# Redesigning an antibody against an ACB domain-containing protein

The starting design was an antibody Fv that sat against a largely helical patch of its target, an ACB domain-containing protein from jawed vertebrates (Gnathostomata). All structures and binding outcomes here were computed, not measured.

Target sequence: VWFKGESDIFKASVGKVSRFPSNDMMLKFYSYYKQATLGPCNIPRPGFWDAVGKAKWDAWNSLGDMEKEEAMSAYVDEMKLVGSTPTIF

Starting design: VH: EVQLVQSGAEVKKPGSSVKVSCKASGYSSYIFWLHWVRQAPGQGLEWIGYIFPLIDRIKYAQKFQGRVTLTSDKSTSTAYMELSSLRSEDTAVYYCARGERRGDPLDVWGQGTTVTVSS VL: DIQMTQSPSSLSASVGDRVTITCRASEHIRNSLSWYQQKPGKVPKLLIYNVDKLAEGVPSRFSGSGSGTDFTLTISSLQPEDVATYYCQHQSSYGSTFGQGTRLEIK

The predicted pose of the binder on its target:
């Protein structure tokens, strides 16, 4: 059976950025996380002085109308592909 | 401010392949949903597929599944559409077009690449 | 794949006429419905997005409406420069589909 649903795996995986092989992979997980928790991006794009913040905002904003449930599922599915096993907390 | 510039016209023989490039310019060129759309002479617009490199998402219209491959090169901000096993009915203008976000309208279009398939 | 059927396939109208073009989806869709104008020899241009939102720079004589499966593009007073082919487009998680197009001409 699924592990109390994708929500539990999602929560266990949050904040493990240092385990990802690239910045692109980190942005993928960040964007799914923000979409799953807050929905479509609703804040202004960071200014030119914040290159990392702009990249993160762009990744989140690009998911557009993706439903929260879909974003959560995508996050979990991607964690499975990279071989990460969620830790029950 | 975002522009899409496509490669030049191609003339191909049946059975061969064509690879059309689409280079994006502008600040956010590496993050967007890039669609490919074609238009045969005198015909309507036909959606081929999209690619969104950030999340490794690629989707093809069923008609093109198995013959089309969409790829991208983030270092050059260039996307590619390769169509194989060409037939005369593949003669068309091929467009790349972008949606800023998933589900957004196609607000920026490339100039089009004419592909002619003839023997 | 969702099918998008436009009606009519072509029409002729006089300058000043109110013109209505419809687009019917094969199933209930949300608001990711757009309209494009393509003049002869040109690339398509976005007119309307999210069913009823006017794209920047598009004259106010263009409007969109509809919901569910039935959507309409309206030109309130046809102008000579509106000669074009018009396309509706739907996007979903499974991809995108264009209508077959409606060719509009001046009588």

Residues are numbered sequentially along each chain, not by an antibody convention. Heavy-chain I31, in CDR-H1, rested on target D58, and heavy-chain W33 hydrogen-bonded to the backbone of target S62. In CDR-H2, F52 lay against target S62, L54 against target L27 and A59, and I55 against target K28 and Y32. Heavy-chain D56 and framework residue K74 formed salt bridges with target K28 and D24, respectively.

In CDR-H3, R101 lay across target N61, S62 and G64. Its neighbour R102 made a backbone-to-backbone hydrogen bond with target S62, touched target L63 and M66, and formed a salt bridge with target E70.

Each new design was made from the best one so far, called the template, and compared with it.

## 1. Heavy-chain D56Y and R101D

Heavy-chain D56Y and R101D together were predicted to be harmful. The first removed the charge that paired with target K28, and the second put a short acid where arginine had spanned target N61, S62 and G64. The design could not be placed reliably on the target, and either substitution may have been responsible.

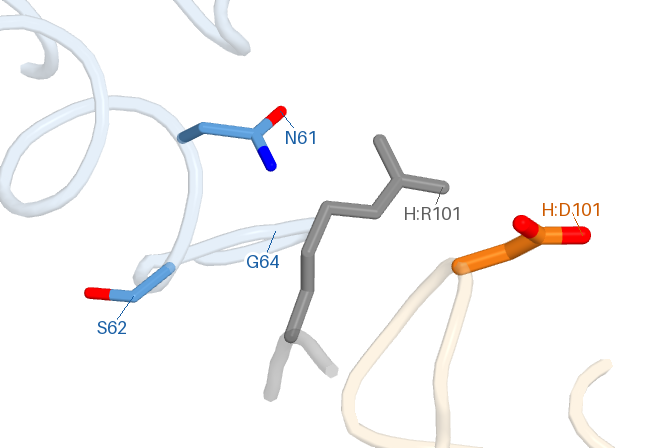
Heavy-chain R101D is overlaid on the earlier pose near target N61, S62 and G64, with the old side chain gray, the new one orange and target residues blue. In every panel, a dashed line is a polar contact in that particular model; the text goes by what most predictions agree on, which may be fewer bonds.

## 2. Heavy-chain R101S and R102N

The design with heavy-chain R101S and R102N scored below the template. Its binding position was uncertain, but short, neutral side chains would probably cover less of target N61 through M66, and asparagine could not replace the salt bridge to target E70.

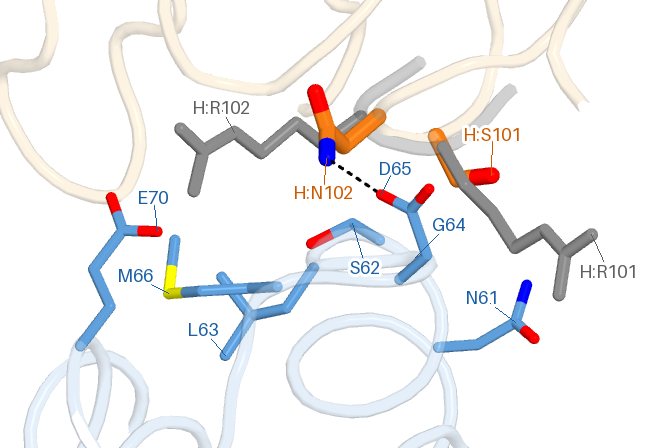
Heavy-chain R101S and R102N are shown with target N61 through M66 and E70.

## 3. Heavy-chain I55L

Heavy-chain I55L was predicted to boost binding. Leucine kept the contacts with target K28 and Y32 and also reached target L63. It has the same size as isoleucine but branches farther from the backbone, so the gain likely came from a better fit to this nonpolar surface. This design became the template.

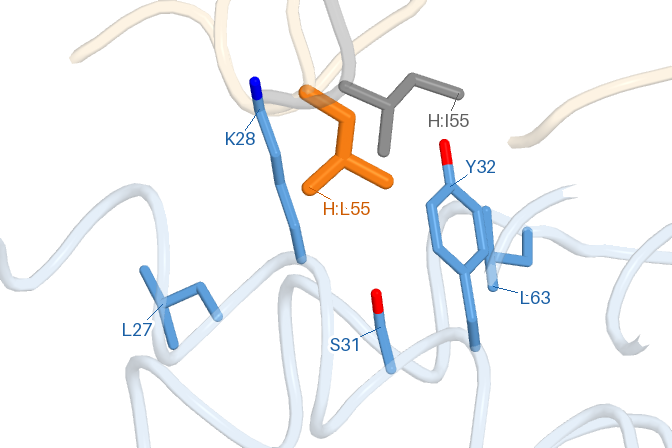
Heavy-chain I55L is shown among target L27, K28, S31, Y32 and L63.

## 4. Heavy-chain I31F and D56E

Heavy-chain I31F with D56E was predicted to be harmless, scoring about level with the template. The phenylalanine touched target L27 and A59 as well as D58, and the glutamate preserved the salt bridge to target K28. Heavy-chain Y27 and Y30 gained hydrogen bonds to target D58 and D24, while heavy-chain R102 lost touch with target L63. The added contacts brought no net advantage, and neither substitution was kept.

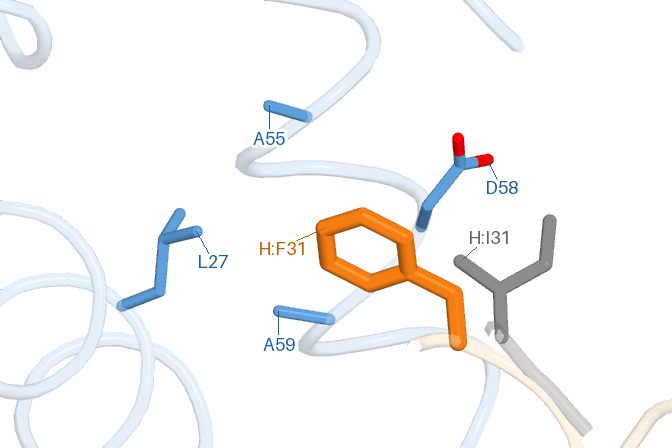
Heavy-chain I31F is shown beside target L27, A55, D58 and A59.

## 5. Heavy-chain R102P

Heavy-chain R102P alone was predicted to diminish binding greatly, and no dependable complex emerged. Arginine had used its backbone to bond with target S62, its long stem to meet target L63 and M66, and its charge to pair with target E70. Proline lacks that reach and charge, has no backbone NH and restricts loop shape, so it may have disrupted all these roles at once.

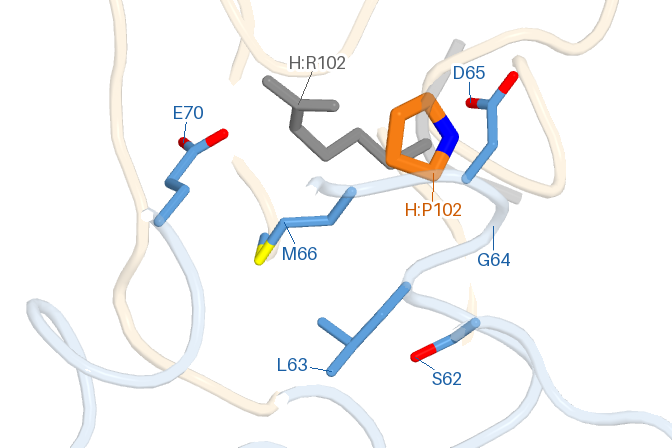
Heavy-chain R102P is shown with target S62 through M66 and E70.

## 6. Heavy-chain L55Q and R102W

Combining heavy-chain L55Q and R102W gave a poorer predicted binder. Glutamine brought a polar amide to the position that had met target Y32 and L63, and tryptophan offered no charge for target E70. Both were plausible costs, but the design had no trustworthy placement and their shares remained unknown.

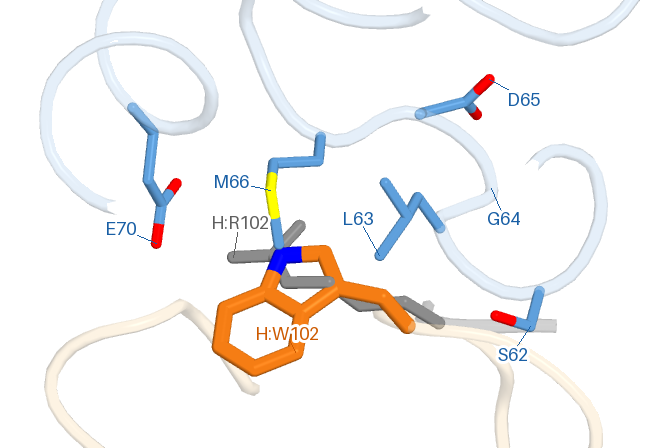
Heavy-chain R102W is shown near target S62, L63, D65, M66 and E70.

## 7. Heavy-chain S28I and light-chain S32H

Heavy-chain S28I with light-chain S32H scored about the same as the template. The heavy-chain serine had made no lasting contact, and isoleucine only grazed target R45 and D58. On the light chain, histidine took over the hydrogen bond to target D65, suggesting that another polar donor could serve there. The template stayed unchanged.

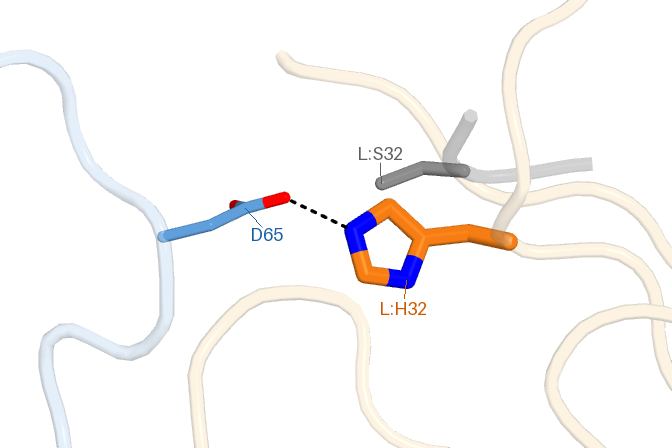
Light-chain S32H is shown next to target D65.

## 8. Heavy-chain R57S and R101Y

Heavy-chain R57S and R101Y were jointly predicted to be very harmful. In the template, R57 had hydrogen-bonded to target Y32 and paired with target E70, both probably beyond the reach of serine. A rigid tyrosine ring may also have followed target N61, S62 and G64 less well than flexible R101. No clear binding arrangement was found, and the two effects could not be separated.

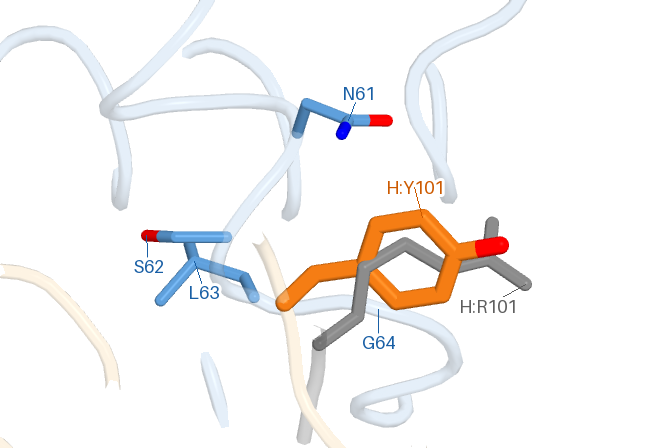
Heavy-chain R101Y is shown with target N61, S62, L63 and G64.

## 9. Heavy-chain I31L and light-chain K53N

Heavy-chain I31L with light-chain K53N made a better predicted binder. Leucine gave up the contact that isoleucine had made with target D58, and light-chain position 53 had no consistent contact before or after. The contacts therefore did not explain the gain. Both substitutions entered the template.

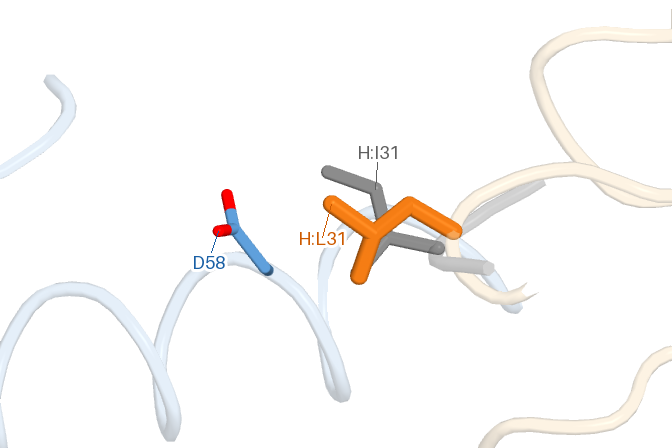
Heavy-chain I31L is shown near target D58.

## 10. Heavy-chain E100G

Heavy-chain E100G scored far below the template. The glutamate had made no regular contact with the target, yet without it the antibody found no convincing position. It may have supported the shape of CDR-H3, which the flexibility of glycine could have loosened right beside heavy-chain R101 and R102.

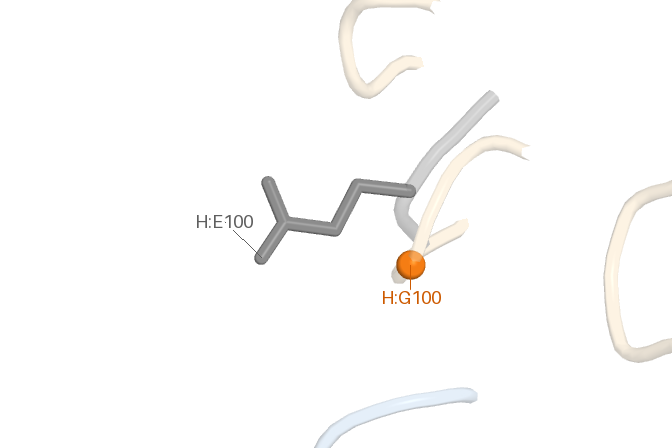
Heavy-chain E100G is shown with no target residue close enough to draw.

## 11. Heavy-chain F52I and light-chain R30S

Heavy-chain F52I and light-chain R30S were predicted to diminish binding sharply. They removed an aromatic ring that had lain against target S62 and an arginine that had formed a salt bridge with target E67. Either loss could have mattered, and the resulting complex was too uncertain to interpret.

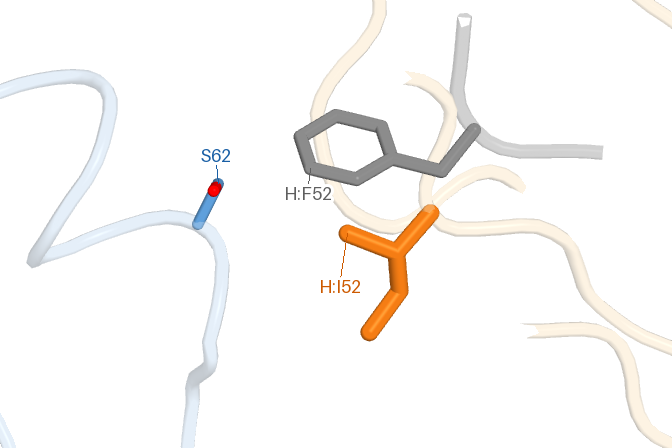
Heavy-chain F52I is shown beside target S62.

## 12. Heavy-chain R57E and light-chain S93A

With heavy-chain R57E and light-chain S93A, the design was a much poorer predicted binder. The arginine had touched target M66 and paired with target E70, which the serine had only brushed. Placing glutamate near that acid probably caused repulsion, although no reliable structure confirmed this and the alanine may have contributed.

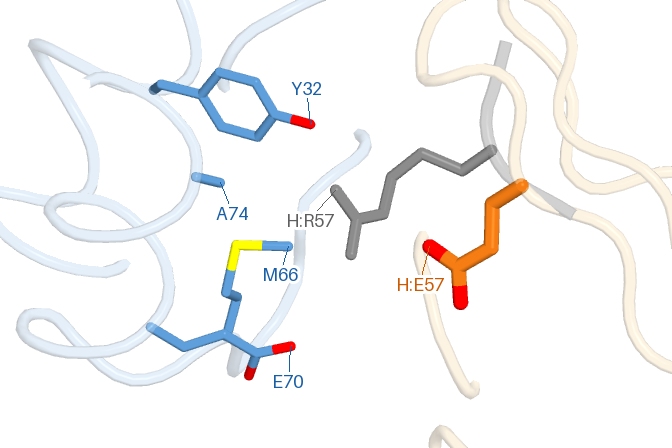
Heavy-chain R57E is shown with target Y32, M66, E70 and A74.

## 13. Heavy-chain Y30K and R57I

Heavy-chain Y30K with R57I was predicted to be helpful. Position 30 made no persistent contact in either form. At position 57, isoleucine settled against target Y32, replacing the arginine's contact with target M66 and its salt bridge to target E70.

The surroundings shifted too. Heavy-chain L55 gained a backbone hydrogen bond to target K28 and left target L63, heavy-chain D56 lost its packing and salt bridge with target K28, and light-chain S93 came to rest on target E70. The lost salt bridges thus appeared dispensable here, perhaps offset by nonpolar packing, though neither substitution could be credited alone. Both were carried into the template.

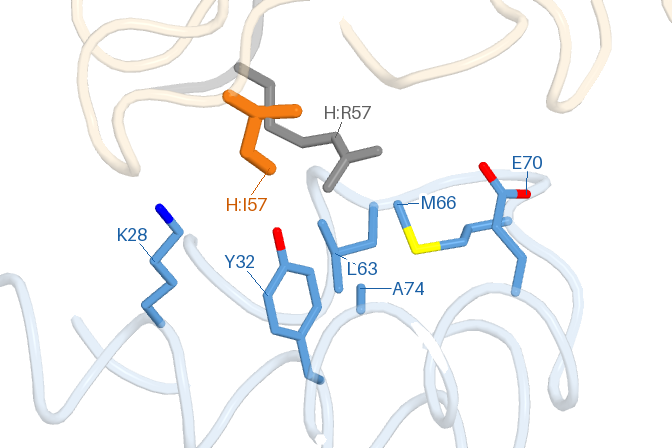
Heavy-chain R57I is shown among target K28, Y32, L63, M66, E70 and A74.

## 14. Light-chain S32A and Q91W

Light-chain S32A and Q91W together scored below the template. Alanine, lacking a hydroxyl, lost the hydrogen bond to target D65, and tryptophan only skimmed that residue, as glutamine had. The missing bond was a likely cost, although the added bulk may also have mattered.

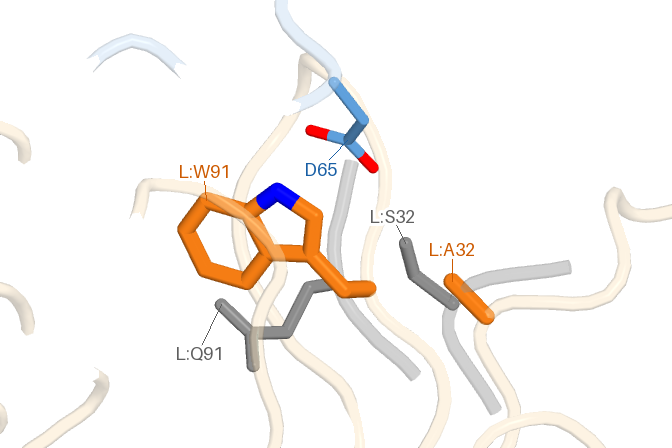
Light-chain S32A and Q91W are shown near target D65.

## 15. Heavy-chain E100G and light-chain S32Y

Heavy-chain E100G with light-chain S32Y was predicted to be strongly harmful. Tyrosine replaced the serine that had bonded to target D65, but its own contacts could not be established because the complex was poorly defined. E100G alone had caused a large drop in design 10, so it could plausibly account for much of this one.

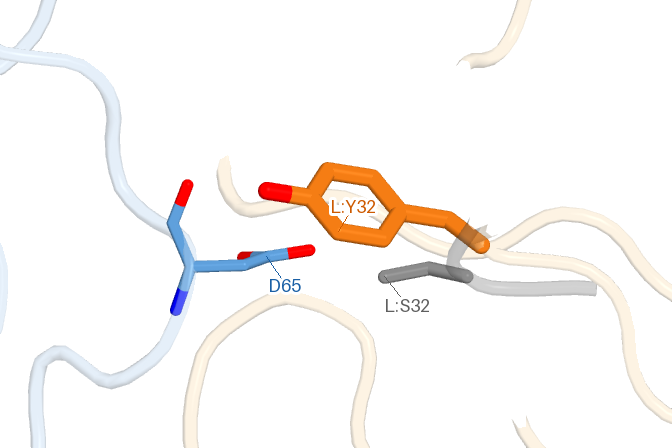
Light-chain S32Y is overlaid on the earlier pose beside target D65.

## 16. Heavy-chain S28T and light-chain S32Y

Heavy-chain S28T with light-chain S32Y gave a poorer predicted binder. Heavy-chain position 28 still had no regular contact, while the tyrosine leaned on target D65 without making serine's hydrogen bond. Its hydroxyl probably sat too far from the backbone to do the same job. Neither substitution was kept.

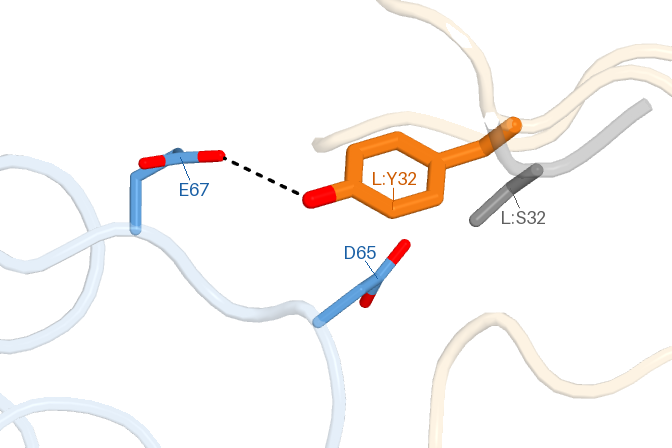
Light-chain S32Y is shown with target D65 and E67.

## The final design and what this target wants

Design 13 was the best overall, carrying heavy-chain Y30K, I31L, I55L and R57I with light-chain K53N. It was a far better predicted binder than the starting design, and its interface was modelled with moderate confidence.

Final design: VH: EVQLVQSGAEVKKPGSSVKVSCKASGYSSKLFWLHWVRQAPGQGLEWIGYIFPLLDIIKYAQKFQGRVTLTSDKSTSTAYMELSSLRSEDTAVYYCARGERRGDPLDVWGQGTTVTVSS VL: DIQMTQSPSSLSASVGDRVTITCRASEHIRNSLSWYQQKPGKVPKLLIYNVDNLAEGVPSRFSGSGSGTDFTLTISSLQPEDVATYYCQHQSSYGSTFGQGTRLEIK

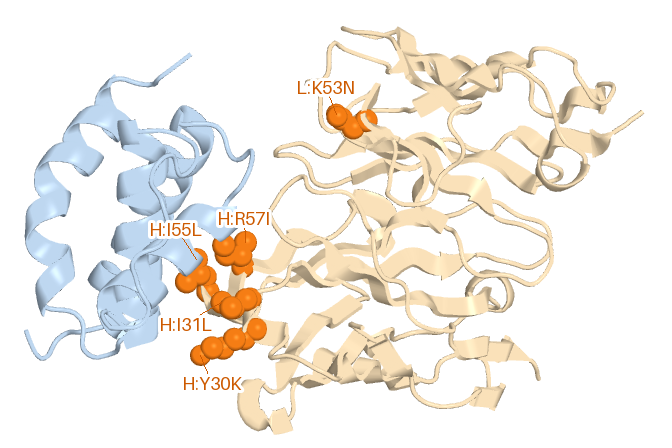
The whole final complex is shown with the target pale blue, the binder pale orange and side chains that differ from the start as orange spheres.

The predictions favored a binder centred on target N61 through E70. Long, positively charged side chains suited heavy-chain positions 101 and 102, and in the final model R102 made backbone hydrogen bonds with target S62 and D65 and salt bridges with target D65 and E70. Every design that replaced either arginine scored lower, although only R102P was tested alone. Aromatic heavy-chain W33 and F52 met target S62, with W33 never varied.

Toward target L27, K28, Y32 and A59, the predictions favored aliphatic side chains: the unchanged heavy-chain L54, leucine over isoleucine at heavy-chain 55, and isoleucine at heavy-chain 57, tested only with Y30K. On the light chain, they favored a positive charge at position 30 for target E67 and a compact hydrogen-bond donor at position 32 for target D65, with S93 resting on target E70.

The clearest things to avoid were proline at heavy-chain 102 and glycine at heavy-chain 100, where even a residue without steady target contact mattered. Paired substitutions also argued against an acid at heavy-chain 57 and against alanine or tyrosine at light-chain 32. Extra contacts from CDR-H1 brought no predicted gain in the combinations tried.